A protein surface that mixes exposed hydrophobic groups with charged ones poses a double problem: a binder has to cover the greasy parts while compensating any polar group that it takes out of water. One such site lies on the transcription antitermination protein NusB from Francisellaceae, where aromatic rings and an isoleucine sit among acids and lysines on a largely helical face.

The target sequence was: MKTTARARNNARLYAVQALYQKKIADNTFSELKIQYYADNADRHYTDWDLFYRLIDAVKTNQDTIDKYIKENSSNGVESINYVDYAVLQVAIAELIECLENPYQVIIKEYVEICYSMGTEEGYKFINAVLQNLAKSIRCEE

The starting binder was an antibody Fv: VH: QVQLQESGPGLVKPSQTLSLTCSFSGFSSSISSMDAGWIRQPSGKGLEWLAYIFRSGRTVYNPSLKSRLTISKDTSKNQVSLKITSVTAADTAVYFCARREGQYLDYWGQGTLVTVSS VL: DIQMTQSTSSLSASVGDRVTITCRASQRVSNYLAWYQQKPGKAVKLLIYYASNLGSGVPSRFSGSGSGTDYTLTISSLQQEDFATYFCQQLMYPPFTFGQGTKLEIK

Here is the predicted structure of the unmutated complex.
């Protein structure tokens, strides 16, 4: 099943927003999937299957993702703002579980999401972390 | 033993508001940490999902009935409630409450019949 | 809205038979599908969640399979207590619709 790049990038953006919301509110992963679909299905063409996969991938790989982020945060995970953390969560989950998507595309898209949503300097941090993690996560490809 | 039990009026006149409650018992945690939903089944027909309420307090309603439905929690009584306004004969059904876990309904009540009749 | 179709409304079988009940969604539901058992006067029971996972306390003779739009509930060796109506439900997108049900009767 193939969707447009725009539809997939909308899914990535919604997934980042959902994980940011989970950081600041008491929502379950299951609730967030339903909420985002119900609120946004008629607004922009979106790959909702990818959105659901990304949220589930974050849930399934929570401990691994948190470990990878910690290993790549010289100032400690608490110094990472919530937007950057959400971007890393979803990007790492996609690197782990969505092997059909090239890692170079994944990194580019999440760096762009970080730039649009976060601080100007955050995207450099995101790019450095994701480039490093892709070496180990995608080394066999 | 875990149990959900529906309670309702049995008979409601058209144009009135139908009010249902669901009591949770035997669970190790409060409904404040649980998701719940309501489903109905008209006589001789299939099941129709009505609403969920999440542990956050947020709600999702079936769009076909959304303006008439209200789902709520009373954590002090460990109860979930459903109201349906402006009822008609089409609202005659057995009404079930259920606990929602991981997007599926793992425990259901036995159901309560509500008849809408003059 | 996603329409869930159980093409067979009633199915007759004997104890010991292998029984298959199908459910088709009008669009992809990506394994967000559950199977339930309903008996008169009793609470509805969850059998299968996420298309293929066995619910708590459900006998191993029940299994679920399928993907995308086409899903199947299988009872490998029908028992006397398996007389019931079986419903599928899609759980991907609201409204979370059910199939119309398949009533399983003894021959």
């Amino acid at each position: 099943m193939k969707t447009t790049a725009r539809a997939r990038n909308n899914a990535r953006l919604y997934a980042v927003q959902a994980l940011y919301q989970k950081k600041i509110a008491d929502n379950t992963f299951s609730e967030l999937k339903i909420q985002y679909y119900a609120d946004n299905a008629d607004r922009h063409y979106t790959d909702w299957d990818l959105f659901y996969r990304l949220i589930d991938a974050v849930k399934t790989n929570q401990d691994t993702i948190d470990k990878y982020i910690k290993e790549n945060s010289s100032n400690g995970v608490e110094s990472i703002n919530y937007v950057d953390y959400a971007v890393l969560q979803v990007a790492i989950a996609e690197l782990i579980e969505c092997l059909e998507n090239p890692y170079q595309v994944i990194i580019k898209e999440y760096v762009e999401i970080c730039y649009s949503m976060g601080t100007e300097e955050g995207y450099k941090f995101i790019n450095a972390v994701l480039q490093n993690l892709a070496k180990s996560i995608r080394c066999e490809e | 033993q875990v149990q959900l039990q529906e309670s309702g009026p049995g008979l409601v006149k058209p144009s009135q508001t139908l009010s249902l409650t669901c009591s949770f018992s035997g669970f190790s945690s409060s409904i404040s940490s649980m998701d719940a939903g309501w489903i109905r089944q008209p006589s001789g027909k299939g099941l129709e999902w009505l609403a969920y309420i999440f542990r956050s307090g947020r709600t999702v309603y079936n769009p076909s009935l959304k303006s008439r439905l209200t789902i709520s929690k009373d954590t002090s009584k460990n109860q979930v409630s459903l109201k349906i306004t402006s009822v008609t004969a089409a609202d005659t059904a057995v009404y079930f409450c259920a606990r929602r876990e991981g997007q599926y309904l793992d425990y259901w009540g036995q159901g309560t019949l509500v008849t809408v009749s003059s | 809205d996603i329409q869930m179709t159980q093409s067979t409304s009633s199915l007759s079988a004997s104890v010991g038979d292998r029984v298959t009940i199908t459910c088709r969604a009008s669009q992809r539901v990506s394994n967000y599908l559950a199977w339930y058992q309903q008996k008169p006067g009793k609470a509805v029971k969850l059998l299968i969640y996420y298309a293929s996972n066995l619910g708590s306390g459900v006998p191993s003779r029940f299994s679920g399979s399928g993907s995308g739009t086409d899903y199947t509930l299988t009872i490998s060796s029908l028992q006397q207590e398996d007389f019931a109506t079986y419903f599928c439900q899609q759980l991907m997108y609201p409204p979370f619709t059910f199939g119309q049900g398949t009533k399983l009767e003894i021959k």

All structures and outcomes here were computed, and none was confirmed by experiment. HC and LC mark the antibody's heavy and light chains, each numbered sequentially rather than by an antibody scheme. Every mutant was compared with the baseline, the best design up to that point.

In the starting model, LC Tyr32, Met92 and Tyr93 gathered around NusB Tyr52, while HC Phe54, LC Pro94 and LC Phe96 covered NusB Ile34. Hydrogen bonds from both chains accompanied this packing.

The first mutant combined HC Arg100His, HC Gln103Trp, LC Leu33Val and LC Met92Ala, and showed a large loss in predicted affinity. In CDR-H3, Arg100 and Gln103 had hydrogen-bonded to NusB Ser30 and Lys33, respectively. LC Met92 had rested against NusB Tyr52, whereas LC Leu33 had no consistent contact with the target. The mutant could not be placed reliably on NusB, and the loss could not be assigned to any one mutation.

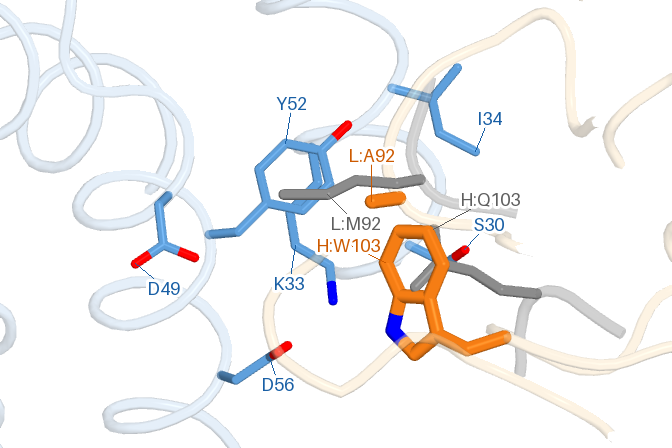
HC Gln103Trp and LC Met92Ala, with old side chains in gray, new ones in orange, and NusB residues including Ser30, Lys33 and Tyr52 in blue. Throughout, dashed lines are the polar contacts of just the one model drawn; the text goes by what most predictions agree on, which may be fewer bonds.

Following LC Tyr32Ser, the modelled complex was far less stable. This CDR-L1 tyrosine had laid its ring against NusB Tyr52 and hydrogen-bonded to NusB Asp56. Serine keeps a hydroxyl but is probably too short to do either job. No dependable binding geometry emerged, and the starting design remained the baseline.

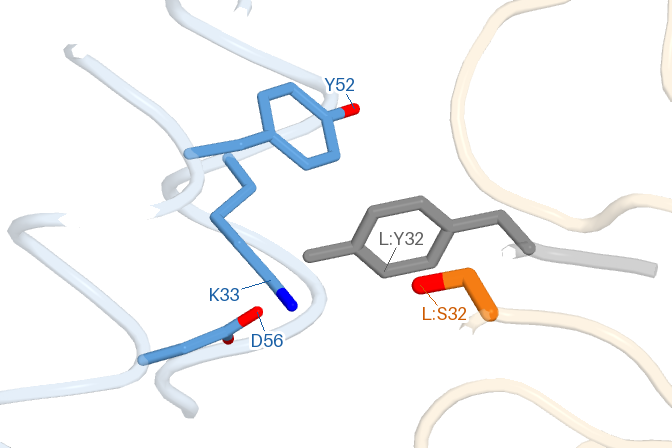
LC Tyr32Ser beside NusB Lys33, Tyr52 and Asp56.

Relative to the baseline, LC Met92Lys was predicted to bind better. Like methionine, the lysine in CDR-L3 packed against NusB Tyr52 and hydrogen-bonded to it through the backbone, but it added a salt bridge to NusB Asp49. That aspartate also exchanged a hydrogen bond with LC Ser30 for one with LC Tyr93. Lysine likely suited the position because its hydrocarbon stem preserved the packing while its tip met a nearby acid. This mutant became the baseline.

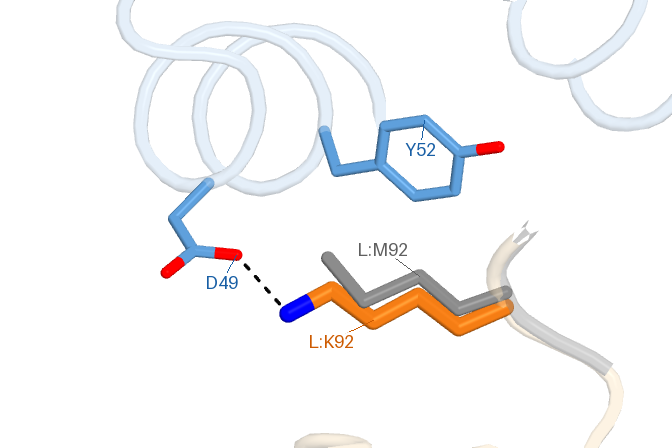
LC Met92Lys with NusB Asp49 and Tyr52.

For the mutant carrying HC Arg55Ile, HC Val60Lys, LC Ser30Thr and LC Tyr93Phe, predicted binding deteriorated sharply. HC Arg55 had touched NusB Thr28, HC Val60 had lain against NusB Ile34, and LC Ser30 had only grazed NusB Asp49. Phenylalanine at LC 93 removed the hydroxyl available to that aspartate, and lysine at HC 60 put a charge where hydrophobic packing had been. Either could have hurt, but there was no trustworthy model of the new complex to consult. The set was discarded.

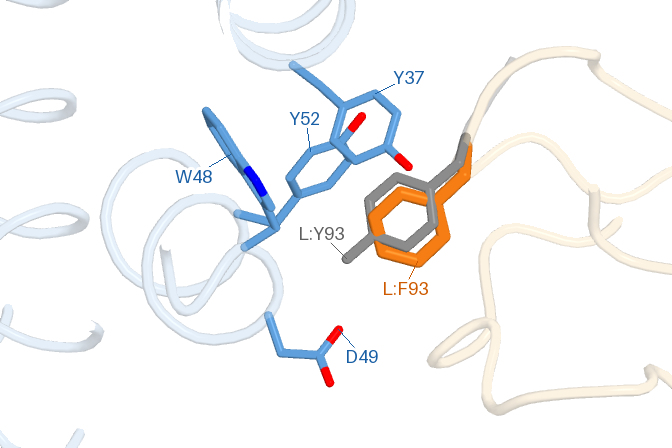
LC Tyr93Phe, superimposed on the earlier pose, with NusB Tyr37, Trp48, Asp49 and Tyr52.

The combination of HC Arg55His, HC Arg58Gly, HC Gln103Tyr and LC Tyr93Asp looked like a much worse binder in the prediction. HC Arg58 had packed against NusB Gln35 and paired with Asp39, and LC Tyr93 had nestled among NusB Tyr37, Trp48 and Tyr52. Replacing that ring with an acid near NusB Asp49 was a plausible cause, although the mutations were not separated and the mutant's placement was uncertain. The baseline stood.

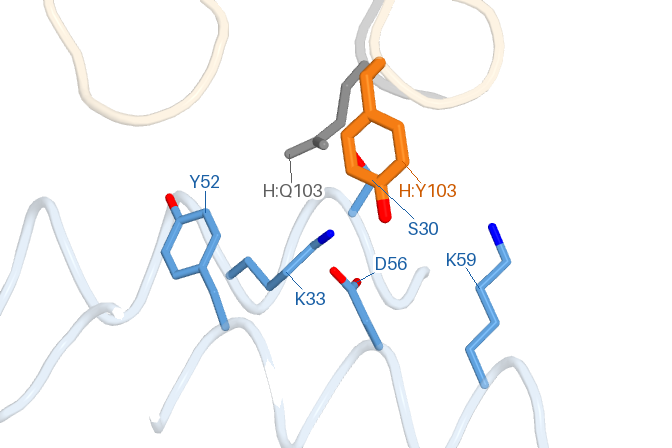
HC Gln103Tyr, superimposed on the earlier pose, with NusB Ser30, Lys33, Tyr52, Asp56 and Lys59.

Computed affinity following HC Phe54Tyr turned out lower. The CDR-H2 phenylalanine had packed against NusB Glu31 and Ile34. With tyrosine, the antibody adopted a different pose, in which the new residue lay against NusB Ala25 and Asp26 and hydrogen-bonded to the backbone of Ile24. The added hydroxyl may have been poorly accommodated at the original site, and the new contacts apparently did not compensate. Phenylalanine stayed.

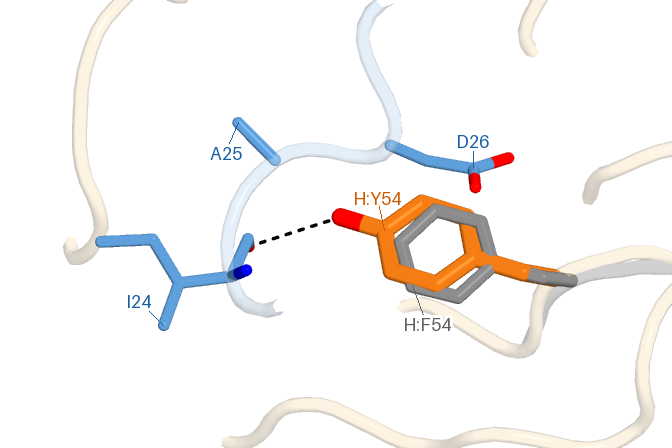
HC Phe54Tyr near NusB Ile24, Ala25 and Asp26, with the old binder superimposed on the new pose.

HC Arg58Lys, evaluated against the target, gave essentially no change in predicted affinity. Lysine kept the CDR-H2 contact with NusB Gln35 but lost the salt bridge to Asp39, suggesting that this ion pair contributed little. Salt bridges can be worth less than they appear, because both partners give up interactions with water. The baseline kept its arginine.

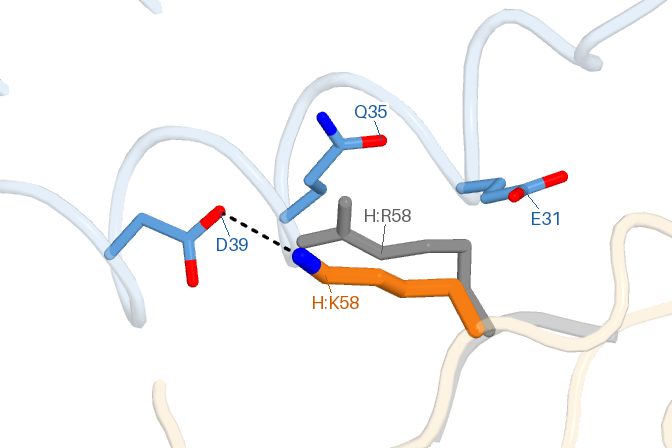
HC Arg58Lys with NusB Glu31, Gln35 and Asp39.

After LC Tyr93Trp, the complex was predicted to be much less stable. Tyrosine had contacted NusB Tyr37, Trp48 and Tyr52 and hydrogen-bonded to Asp49, whereas tryptophan made no lasting contact. The pose shifted, and HC Arg58 lost its salt bridge to NusB Asp39. The larger ring system probably did not fit this aromatic cluster, and the mutation was dropped.

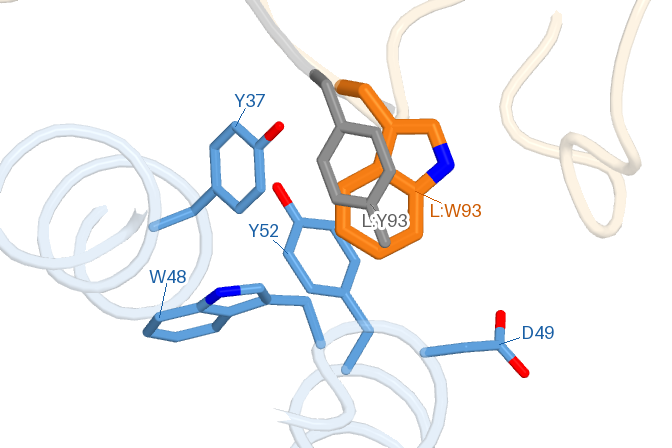
LC Tyr93Trp with NusB Tyr37, Trp48, Asp49 and Tyr52.

Compared with the baseline, HC Phe54His was expected to bind far worse. The prediction found no convincing arrangement to replace the one in which phenylalanine met NusB Glu31 and Ile34. Histidine is smaller than phenylalanine and tyrosine is larger, but both are more polar, so the position appeared to prefer a nonpolar ring. Phenylalanine was again retained.

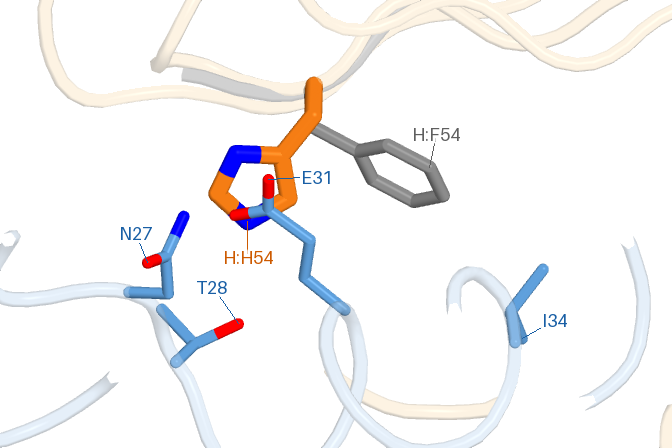
HC Phe54His, superimposed on the earlier pose, with NusB Asn27, Thr28, Glu31 and Ile34.

For HC Gly102Thr, modelled binding persisted almost unchanged. The hydrogen bond from this CDR-H3 position to NusB Ser30 used the antibody's backbone and survived the substitution. LC Tyr93 gained a hydrogen bond to the backbone of NusB Asp49, without evident benefit. There seemed to be room for a side chain at HC 102, but threonine was not carried forward.

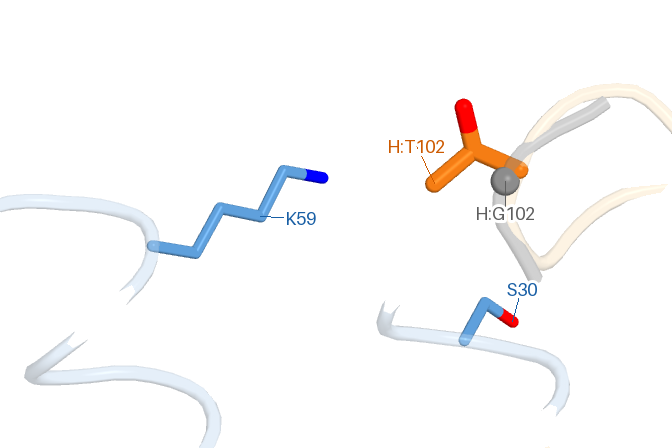
HC Gly102Thr with NusB Ser30 and Lys59.

The LC Tyr32Phe mutant looked, by computation, like a far worse binder than the baseline. The tyrosine had hydrogen-bonded to NusB Lys33 and Asp56 while packing against Tyr52, and without its hydroxyl the antibody could not be positioned with confidence. Together with the serine result, this suggested that ring and hydroxyl were both needed, the ring holding the polar group within reach of its partners. Tyrosine stayed.

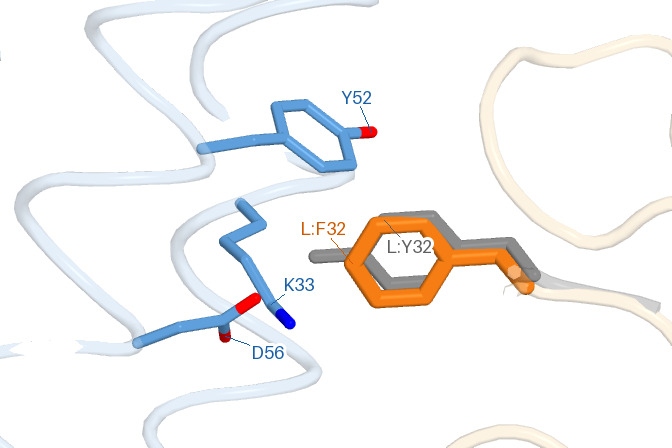
LC Tyr32Phe, superimposed on the earlier pose, with NusB Lys33, Tyr52 and Asp56.

Predicted affinity following HC Gln103Asp turned out higher. In the baseline, the glutamine had only brushed NusB Ser30, Lys33 and Tyr52. Aspartate formed a hydrogen bond to that serine and a salt bridge to the lysine. A shorter, charged side chain appeared to turn loose proximity into specific pairing, and the mutation joined LC Met92Lys in the baseline.

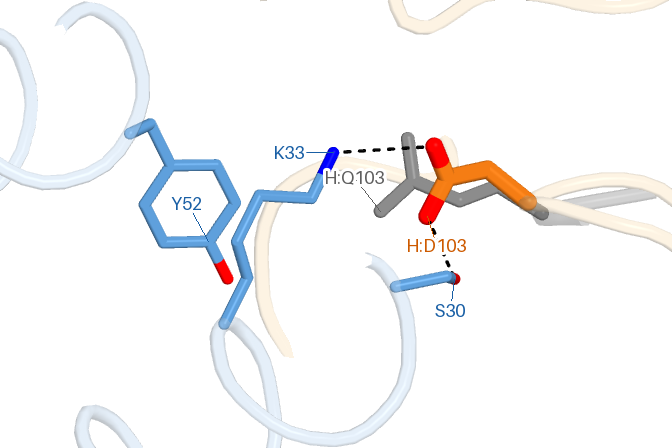
HC Gln103Asp with NusB Ser30, Lys33 and Tyr52.

A mutant with HC Asp35Glu, Arg55Lys, Arg100Leu and Gly102Asp showed a gain in computed affinity. In CDR-H1, the longer Glu35 reached NusB Thr28 for packing and a hydrogen bond, though it remained near the like charge of NusB Glu31. HC Lys55 kept the contact with Thr28 and added a salt bridge to NusB Asp26, while HC Asp102 paired with NusB Lys59.

Both HC 100 and HC 102 gave up their hydrogen bonds to NusB Ser30, and the leucine found no regular partner. HC Asp103 gained a backbone hydrogen bond to that serine but also came close to another acid, NusB Asp56. The new pairings plausibly outweighed these costs, although no single mutation could be credited. All four entered the baseline.

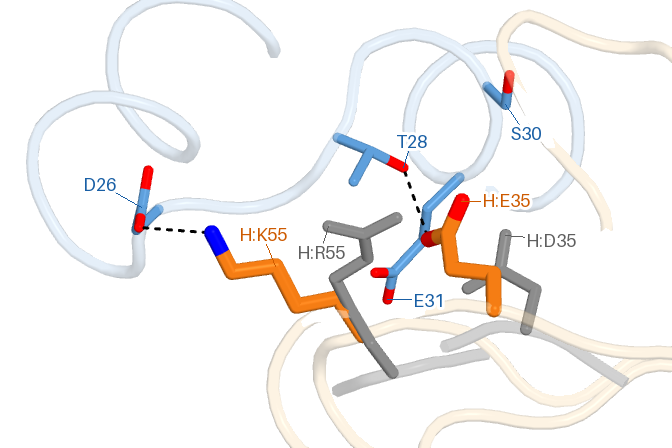
HC Arg55Lys and HC Asp35Glu with NusB Asp26, Thr28, Ser30 and Glu31.

Following HC Arg58Lys, HC Thr59Lys, LC Tyr32Phe and LC Phe96Trp, the modelled complex was far less stable, and its geometry was unresolved. HC Arg58 and the backbone of HC Thr59 had hydrogen-bonded to NusB Gln35, LC Tyr32 had bonded to NusB Asp56, and LC Phe96 had covered NusB Ile34. On an earlier baseline, HC Arg58Lys alone had been neutral and LC Tyr32Phe very damaging. The missing hydroxyl was therefore a likely contributor, while the effects of the other two mutations remained unknown. None was kept.

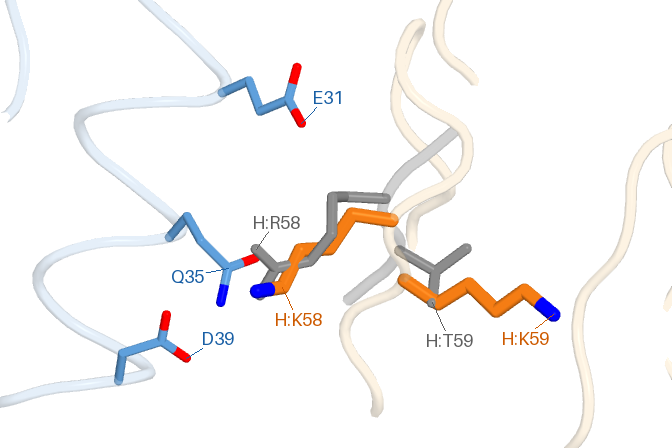
HC Arg58Lys and HC Thr59Lys with NusB Glu31, Gln35 and Asp39.

The best design overall carried LC Met92Lys together with HC Asp35Glu, Arg55Lys, Arg100Leu, Gly102Asp and Gln103Asp. It had a confidently modelled interface and was predicted to bind far better than the starting antibody.

Its sequence was: VH: QVQLQESGPGLVKPSQTLSLTCSFSGFSSSISSMEAGWIRQPSGKGLEWLAYIFKSGRTVYNPSLKSRLTISKDTSKNQVSLKITSVTAADTAVYFCARLEDDYLDYWGQGTLVTVSS VL: DIQMTQSTSSLSASVGDRVTITCRASQRVSNYLAWYQQKPGKAVKLLIYYASNLGSGVPSRFSGSGSGTDYTLTISSLQQEDFATYFCQQLKYPPFTFGQGTKLEIK

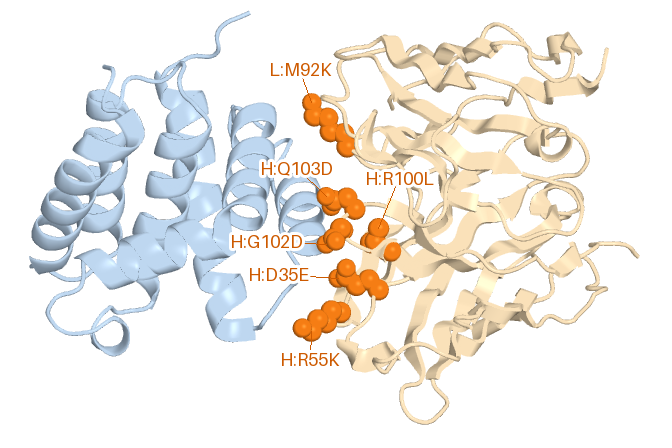
The final complex, with NusB in pale blue, the antibody in pale orange, and side chains that differ from the start as orange spheres.

Against this site, the predictions favored preserving the aromatic contacts: tyrosine at LC 32 for NusB Tyr52 and Asp56, tyrosine at LC 93 for NusB Tyr37, Trp48 and Tyr52, and phenylalanine at HC 54 for NusB Ile34, which HC Val60 and LC Phe96 also covered. They disfavored removing the ring or hydroxyl at LC 32, enlarging the ring at LC 93, or making HC 54 more polar. Even swaps between aromatic residues were costly there, whereas lysine at HC 58 and threonine at HC 102 were each tolerated alone.

Around that core, the predictions favored charges matched to their immediate neighbors. The clearest cases were lysine at LC 92 facing NusB Asp49 and aspartate at HC 103 facing NusB Lys33. Lysine at HC 55 for NusB Asp26, aspartate at HC 102 for NusB Lys59 and glutamate at HC 35 for NusB Thr28 were supported only as a group, together with leucine at HC 100.